# Designing a minibinder for a DUF4406 protein

The target is a DUF4406 domain-containing protein from Alicyclobacillus.

Target sequence: MRIYLSGPMSGLPNFNREQFHAVANELCSRGFDVFNPAEQRVPGDDWALYMRQDICWLTVSDMVVLLPGWETSRGAMIETFLASVLNIPIYIWSWTDGQIFPAEIDIQSVLKSLGTSMGSFRVPEMLLEGEQP

Starting binder sequence: QEEEEKADEELLALAVDLLLQFFKRPDEFLPYAKRRLDEFLREHGGHFGPVLKKILDAAKEVKNDEELLAFVIFALRVIFEYIRRRRRRRRRRR

The two are predicted to dock like this:
């Protein structure tokens, strides 16, 4: 079973790699095949290619696992939208329980968050597309 | 098989481009989407003609923001379901 790991990266120390790696390693130890976007990052200006490859992996995954803090991440919100559109099951990682639980995603709430932040959306999109000044 | 995988990767790239453009510039999305789909159809019509024509026809019916969202969802589903079916067929031809 293939998991796509999704969560906040921009604006966090070391792009939140420590959390991504910790959860990915734990899920792998349980027998999951985990796509960890934090391992796929390569230094450079071509972040749009990274986003394209990340989303392509999401679309072939059996499930998405959201990291805590995903609600503040524009990238994770877009990935959550896409997973919902494609009927890919979405779960949330719980540090308290060391388990994943089904996420109840309201796609209208996700869209409202993305649309309400149109100016902020452009700034995160520019970061995601490598247009950061 | 390599050629089919390459074509599928290009179609996936189109779908991702449309997704990201929708959230980046929704007010400019529909003309952008029509142009990208038309260009892709000219380059790949033999492989994807019916799929892309279906999406282009739907784009012509969009009149407001609510219909624009429905179109984006429709286009994403059509493209990704088409690719999933092609991958299943390739596995069966073994």
């Amino acid at each position: 079973m293939r998991i796509y790991l999704s969560g906040p990266m921009s604006g966090l120390p070391n792009f939140n790699r420590e959390q991504f790696h910790a959860v990915a390693n734990e899920l792998c130890s349980r027998g999951f095949d985990v796509f960890n976007p934090a391992e796929q990052r390569v230094p450079g200006d071509d972040w749009a290619l990274y986003m394209r490859q990340d989303i392509c992996w999401l679309t072939v995954s059996d499930m998405v696992v959201l990291l805590p803090g995903w609600e503040t991440s524009r990238g994770a919100m877009i990935e959550t939208f896409l997973a919902s559109v494609l009927n890919i099951p979405i779960y949330i990682w719980s540090w308290t329980d060391g388990q994943i639980f089904p996420a109840e995603i309201d796609i209208q709430s996700v869209l409202k968050s993305l649309g309400t932040s149109m100016g902020s959306f452009r700034v995160p999109e520019m970061l995601l597309e490598g247009e950061q000044p | 098989q390599e050629e089919e995988e390459k074509a599928d990767e290009e179609l996936l790239a189109l779908a991702v481009d449309l997704l990201l453009q929708f959230f980046k510039r929704p007010d400019e999305f529909l003309p952008y989407a029509k142009r990208r789909l038309d260009e892709f159809l000219r380059e790949h019509g033999g492989h994807f003609g019916p799929v892309l024509k279906k999406i282009l026809d739907a784009a012509k019916e969009v009149k407001n923001d609510e219909e624009l969202l429905a179109f984006v969802i429709f286009a994403l589903r059509v493209i990704f379901e088409y690719i999933r079916r092609r991958r299943r067929r390739r596995r069966r031809r073994r």

All structures and outcomes here are computed predictions, and none has been verified by measurement.

## Mutant 1

Does F23Y/F80V leave the binder gripping the target better or worse than the starting design, our first template?

Prediction: Much worse. In the template, F23 on binder helix 1 packs against target I78, F81, L111 and L114, while F80 on helix 3 meets target T59, L82 and L86. The mutant has no reliable docked position. A hydroxyl among greasy residues could hurt, as could the gap left by valine.

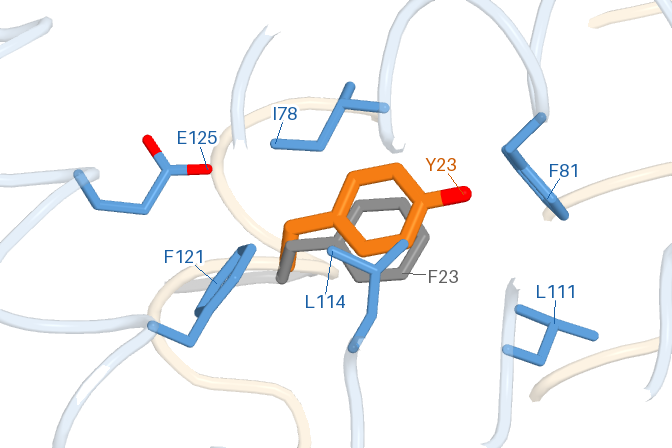
F23Y superimposed near target I78, F81, L111 and L114, with the old side chain gray, the new one orange and target residues blue. Here and below, any dashes link polar atoms that lie close in one sampled model; only those that persist from model to model count as bonds in the text.

## Mutant 2

Is the A13Q/D38R mutant a weaker or stronger partner for the target?

Prediction: Stronger, it appears, and it becomes the template. Neither position 13 on binder helix 1 nor 38 on helix 2 holds a steady contact with the target, before or after. The contacts leave this gain unexplained.

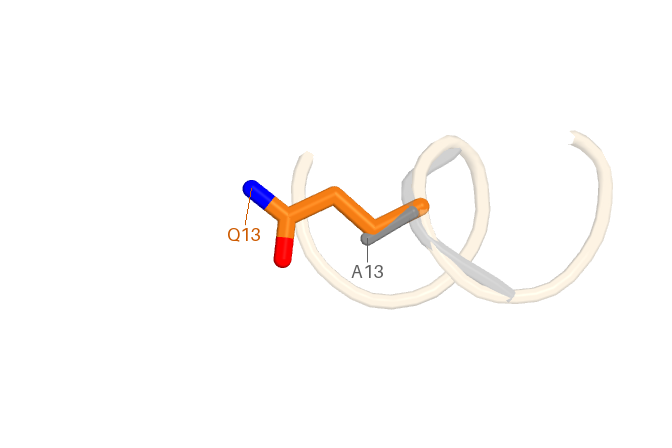
A13Q in superposition, with no target residue close enough to draw.

## Mutant 3

If F23S/R87E were made, would you call the result a stronger or weaker binder?

Prediction: Far weaker. The template's F23 sits in its hydrophobic pocket and hydrogen-bonds through its backbone to target R74, whereas binder R87 only grazes target T59 and V60. The model cannot place the mutant with confidence. Small, polar serine would leave the pocket empty, a likelier cause than the peripheral charge reversal.

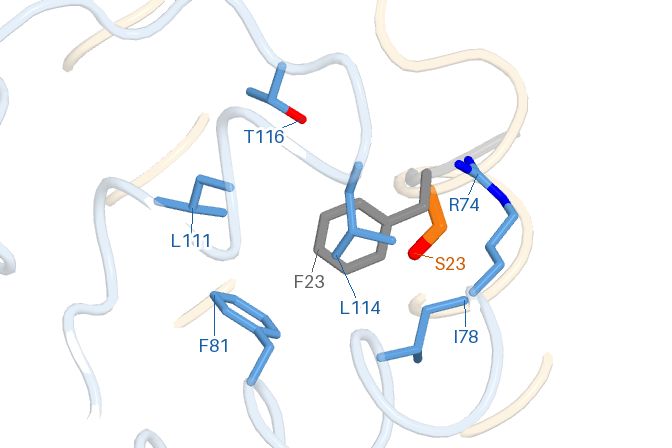
F23S superimposed near target R74, I78, F81, L111 and L114.

## Mutant 4

With L12R/D17S/F23A/L76N, does the binder hold the target better or worse than the template does?

Prediction: Much worse. No dependable pose emerges, and there are several possible reasons. Arginine puts a charge where binder L12 packs on target C56, serine cannot keep D17's salt bridge to target R52, and alanine removes the F23 ring. Binder L76, which brushes target F81, L82, V85 and L86, also turns polar.

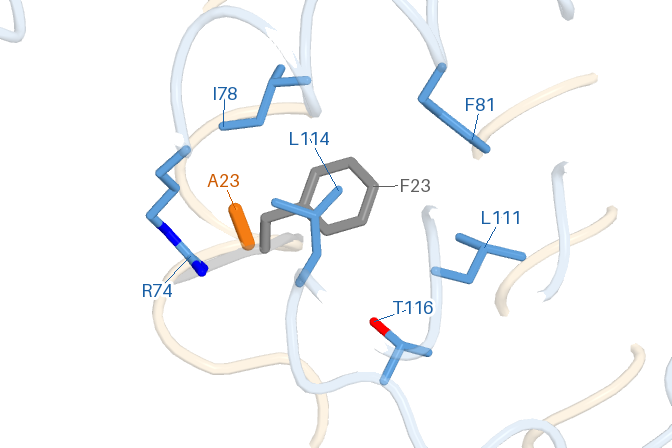
F23A superimposed near target R74, I78, F81, L111 and L114.

## Mutant 5

Is K24V/I73L/E81R/R87A a weaker or stronger partner than the template?

Prediction: Much weaker, it appears. Binder I73 on helix 3 packs against target V85 and M126, but leucine meets target F81 instead. Binder L20 loses target I78 and L69 loses target F81, while R84 gains a hydrogen bond to the backbone of target S61. The other swapped positions touch little or nothing. Disturbed hydrophobic packing may be responsible, though no swap is isolated.

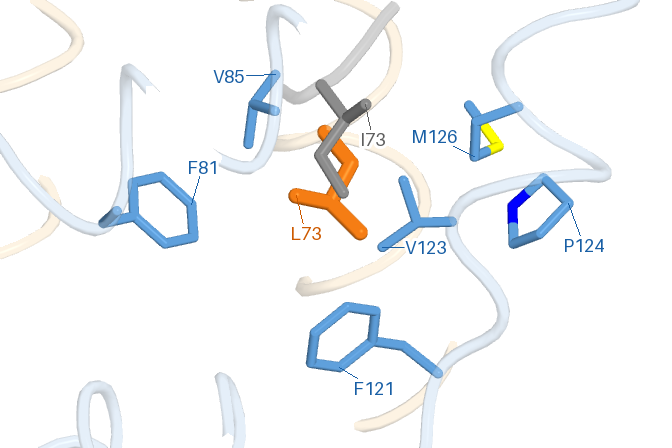
I73L with target F81, V85 and M126.

## Mutant 6

With V16I/D27Q/L41K/D65G, would you expect a stronger or weaker binder?

Prediction: Stronger, and all four swaps enter the template. Binder I16 keeps valine's contacts with target R52 and I55, offering slightly more hydrophobic surface. Q27 on helix 2 now reaches target F121, G65 only skims the target M118 that aspartate rested on, and K41 makes no steady contact. Binder F22 gains target T116, and V72 gains target F81. Fuller packing or the removal of two acids could help, but the credit is shared.

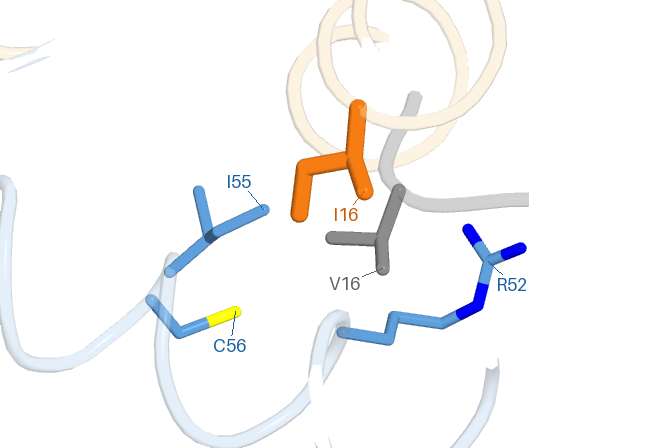
V16I with target R52, I55 and C56.

## Mutant 7

Does A15G/K63R leave the binder holding the target better or worse?

Prediction: Better, so this is the new template. Position 15 on binder helix 1 has no steady contact either way, and loop residue 63 gives up a faint touch on target V123. The gains lie along helix 3, where binder F80, E81 and R84 pack on target I55, L86 and T59, respectively. The swaps may act indirectly, by letting that helix settle closer.

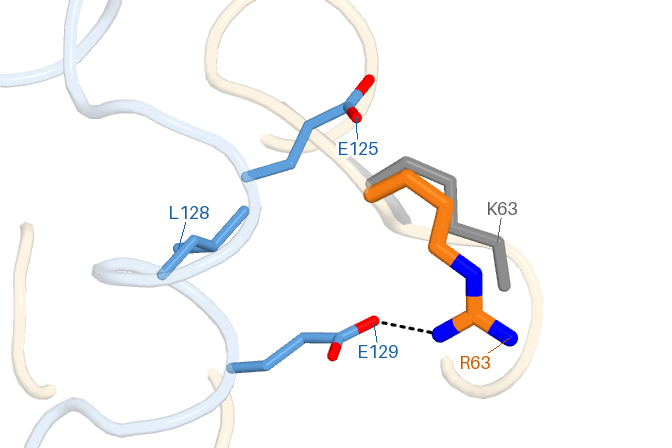
K63R in superposition with target E125, L128 and E129.

## Mutant 8

Is the F23Y/R63K mutant a weaker or stronger partner for the target?

Prediction: Far weaker, it appears. Binder F23 contacts target I78, F81, L111, L114 and T116. Tyrosine keeps only I78 of these, packing on and hydrogen-bonding to target R74 as the whole binder shifts. K63 has no steady contact and merely restores an earlier residue. The hydroxyl is therefore the main suspect, probably drawing the ring out of its nonpolar pocket.

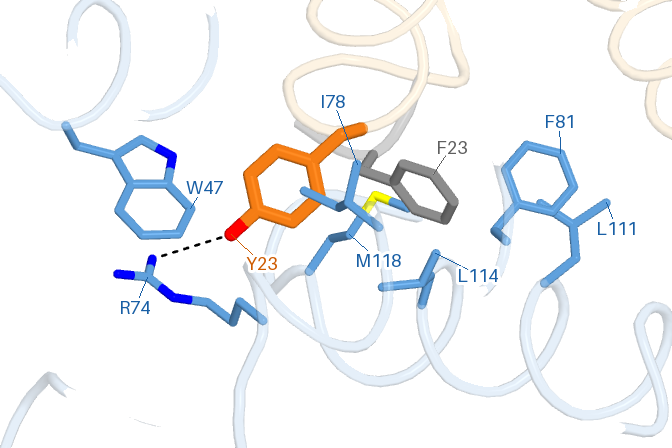
F23Y with target W47, R74, I78, F81, L111 and L114.

## Mutant 9

If L76I/R87N were made, would the result be a stronger or weaker binder?

Prediction: Neither; it is comparable to the template, which stays. On binder helix 3, I76 packs on target V85, which leucine only brushed, and N87 keeps arginine's contact with target V60. Binder L19 loses target I55 and L69 loses target F81, so those two losses need not be costly.

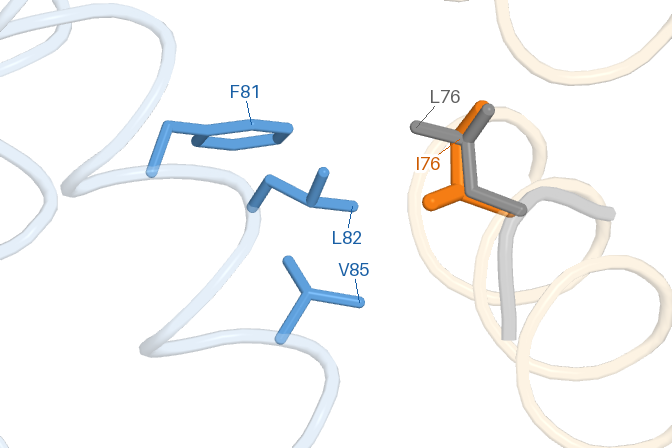
L76I with target F81, L82 and V85.

## Mutant 10

Does the Q27L/R63Q mutant bind the target better or worse than the template does?

Prediction: Neither; binding looks about equal, and the swaps are not kept. Binder Q27 has no steady contact in the current template, whereas leucine packs on target F121. Q63 lightly touches target F121, R122 and V123. These belong to the target's tail, perhaps too flexible to reward extra contact.

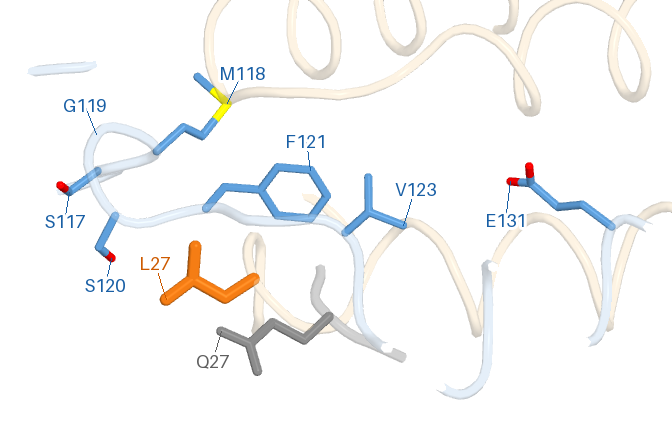
Q27L with target M118, F121 and V123.

## Mutant 11

Is Q27H/L69I a weaker or stronger partner than the template?

Prediction: Apparently neither, so the template stands. Binder H27 packs on target M118 and F121. On helix 3, I69 keeps target L111 but trades target F81 and F121 for M118. Binder I73 picks up F81, and P26 also reaches M118. The hydrophobic contacts seem to be redistributed with no net benefit.

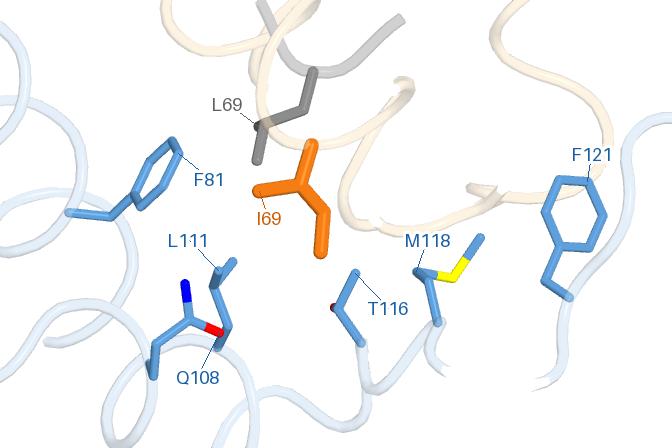
L69I with target F81, L111, M118 and F121.

## Mutant 12

Would you call the result of Q13L/F22M a stronger or weaker binder?

Prediction: Far weaker. In the current template, binder Q13 hydrogen-bonds to target R52. Leucine's side chain cannot, and packs on target C56 instead, while M22 loses phenylalanine's light touch on target L111. The binder shifts, its L12 leaving C56 and its L19 leaving target I55 and I78, despite new contacts elsewhere. Either swap might unseat helix 1.

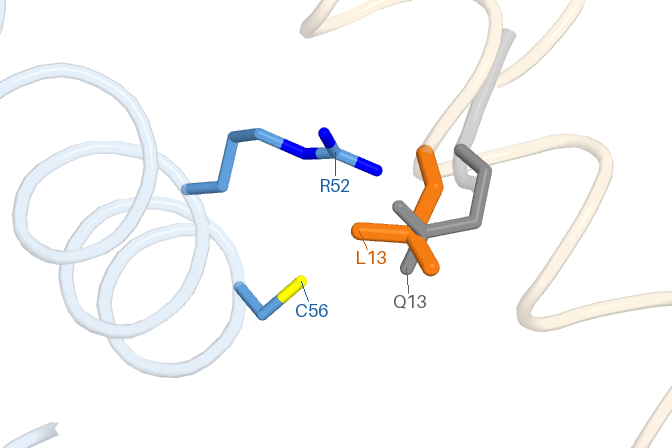
Q13L with target R52 and C56.

## Mutant 13

Does Q13L/E66D/L69F/I83V leave the binder gripping the target better or worse than the template does?

Prediction: Much worse. Binder L13 packs against target R52 without a hydrogen bond, and D17's salt bridge to that arginine disappears too. Binder F69 keeps leucine's partners, target F81, L111 and F121, while positions 66 and 83 make marginal contact at most. Both Q13L mutants fare badly, suggesting that R52 needs polar partners, although neither tests the swap alone.

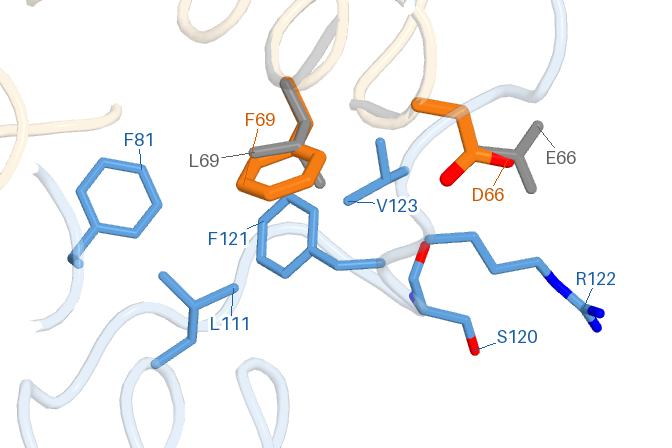
L69F and E66D in superposition with target F81, L111, S120 and F121.

## Mutant 14

Is the F22I/N64F mutant a weaker or stronger partner for the target?

Prediction: Much weaker, it appears. Binder I22 packs on target M118, and loop residue 64 has no steady contact before or after. The binder shifts, with L19 and F80 both losing target I55, and F80 also losing target L82. F22 hardly touches the target, yet both mutants replacing it move, so its ring may support the binder's own shape.

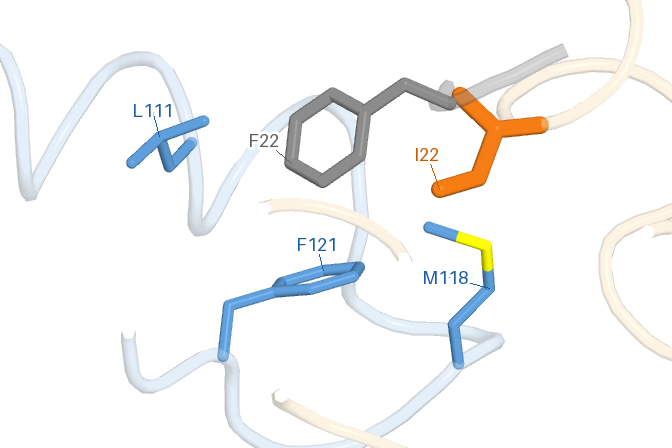
F22I with target L111, M118 and F121.

## Mutant 15

If Q27D/G65D were made, would you expect a stronger or weaker binder?

Prediction: Weaker. Both swaps restore starting aspartates. Binder D27 has no steady contact, D65 presses on target M118 and F121 where glycine only skimmed F121, and binder L69 loses target F81. Negative charge may sit poorly beside these nonpolar residues, which would also fit the gain in mutant 6.

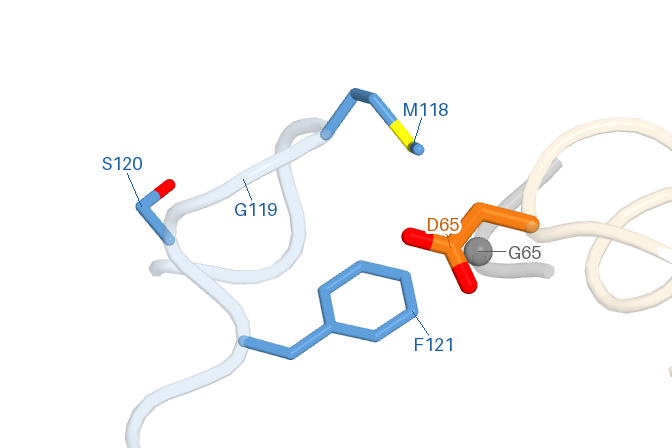
G65D with target M118, G119, S120 and F121.

## Mutant 16

Compared with the template, does the L20M/F23Y mutant hold the target better or worse?

Prediction: Much worse. Binder M20 packs on target W47 instead of leucine's partner, target M51. Y23 meets target W47, R74, I78 and L114 but gives up F81, L111 and T116, and the backbone hydrogen bond to R74 is gone. Tyrosine again appears unable to sit where phenylalanine does, though methionine may add to the damage.

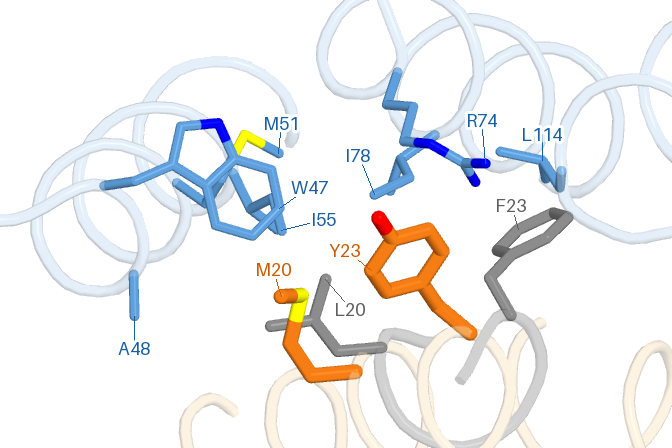
F23Y and L20M with target W47, M51, R74, I78 and L114.

## Mutant 17

Is I16V/L19R/F23I/L69M a weaker or stronger partner than the template?

Prediction: Far weaker, it appears. The model finds no convincing way to dock it. Binder L19 nestles among target I55, I78, F81 and L82, where arginine would bury a charge, and isoleucine lacks the reach of the F23 ring. These seem more disruptive than trimming I16 beside target R52 and I55, or placing methionine against target F81, L111 and F121.

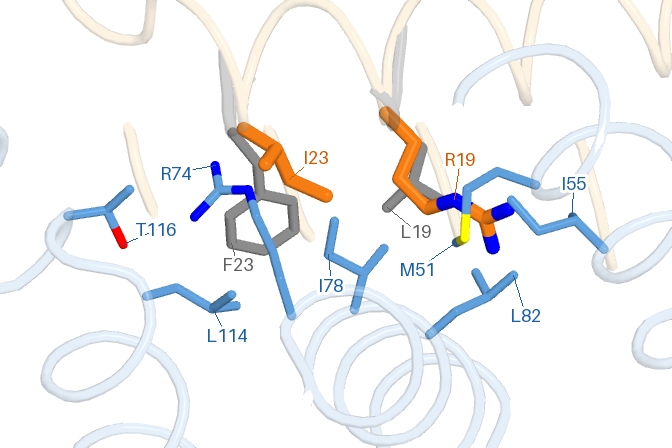
F23I and L19R superimposed near target I55, R74, I78, L82 and L114.

## What the predictions favor

The best design is mutant 7, carrying A13Q/A15G/V16I/D27Q/D38R/L41K/K63R/D65G. It has a confidently modelled interface and is predicted to bind far better than the starting design.

Final binder sequence: QEEEEKADEELLQLGIDLLLQFFKRPQEFLPYAKRRLREFKREHGGHFGPVLKKILDAAKEVRNGEELLAFVIFALRVIFEYIRRRRRRRRRRR

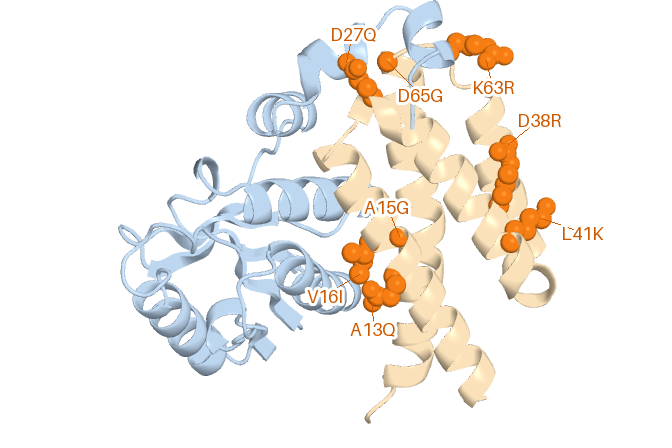
The final complex, with the target pale blue, the binder pale orange and side chains that differ from the start as orange spheres.

The predictions favor a hydrophobic face built from binder helices 1 and 3. Keep phenylalanine at 23 for the pocket around target I78, F81, L111 and L114, and leucine at 19 against target I55, I78, F81 and L82. Binder L12, I16 and L20 extend this face over target C56, I55 and M51. On helix 3, nonpolar L69, V72, I73 and F80 cover target F81, V85, L82 and L86.

At the edges, the models favor polar side chains. Binder Q13 and D17 pair with target R52, R77 hydrogen-bonds to the backbone of target V85, R84 does so to target T59 and S61, and R88 forms a salt bridge with target D62. Most of these roles are read from the structure and are not tested individually.

Avoid replacing F23, even with tyrosine, and be wary of losing Q13 or F22, putting a charge at 19, or restoring the aspartates at 27 and 65. Each of these accompanies weaker predicted binding, always alongside other swaps. Extra packing on the target's tail around M118 and F121 brings no predicted gain by itself.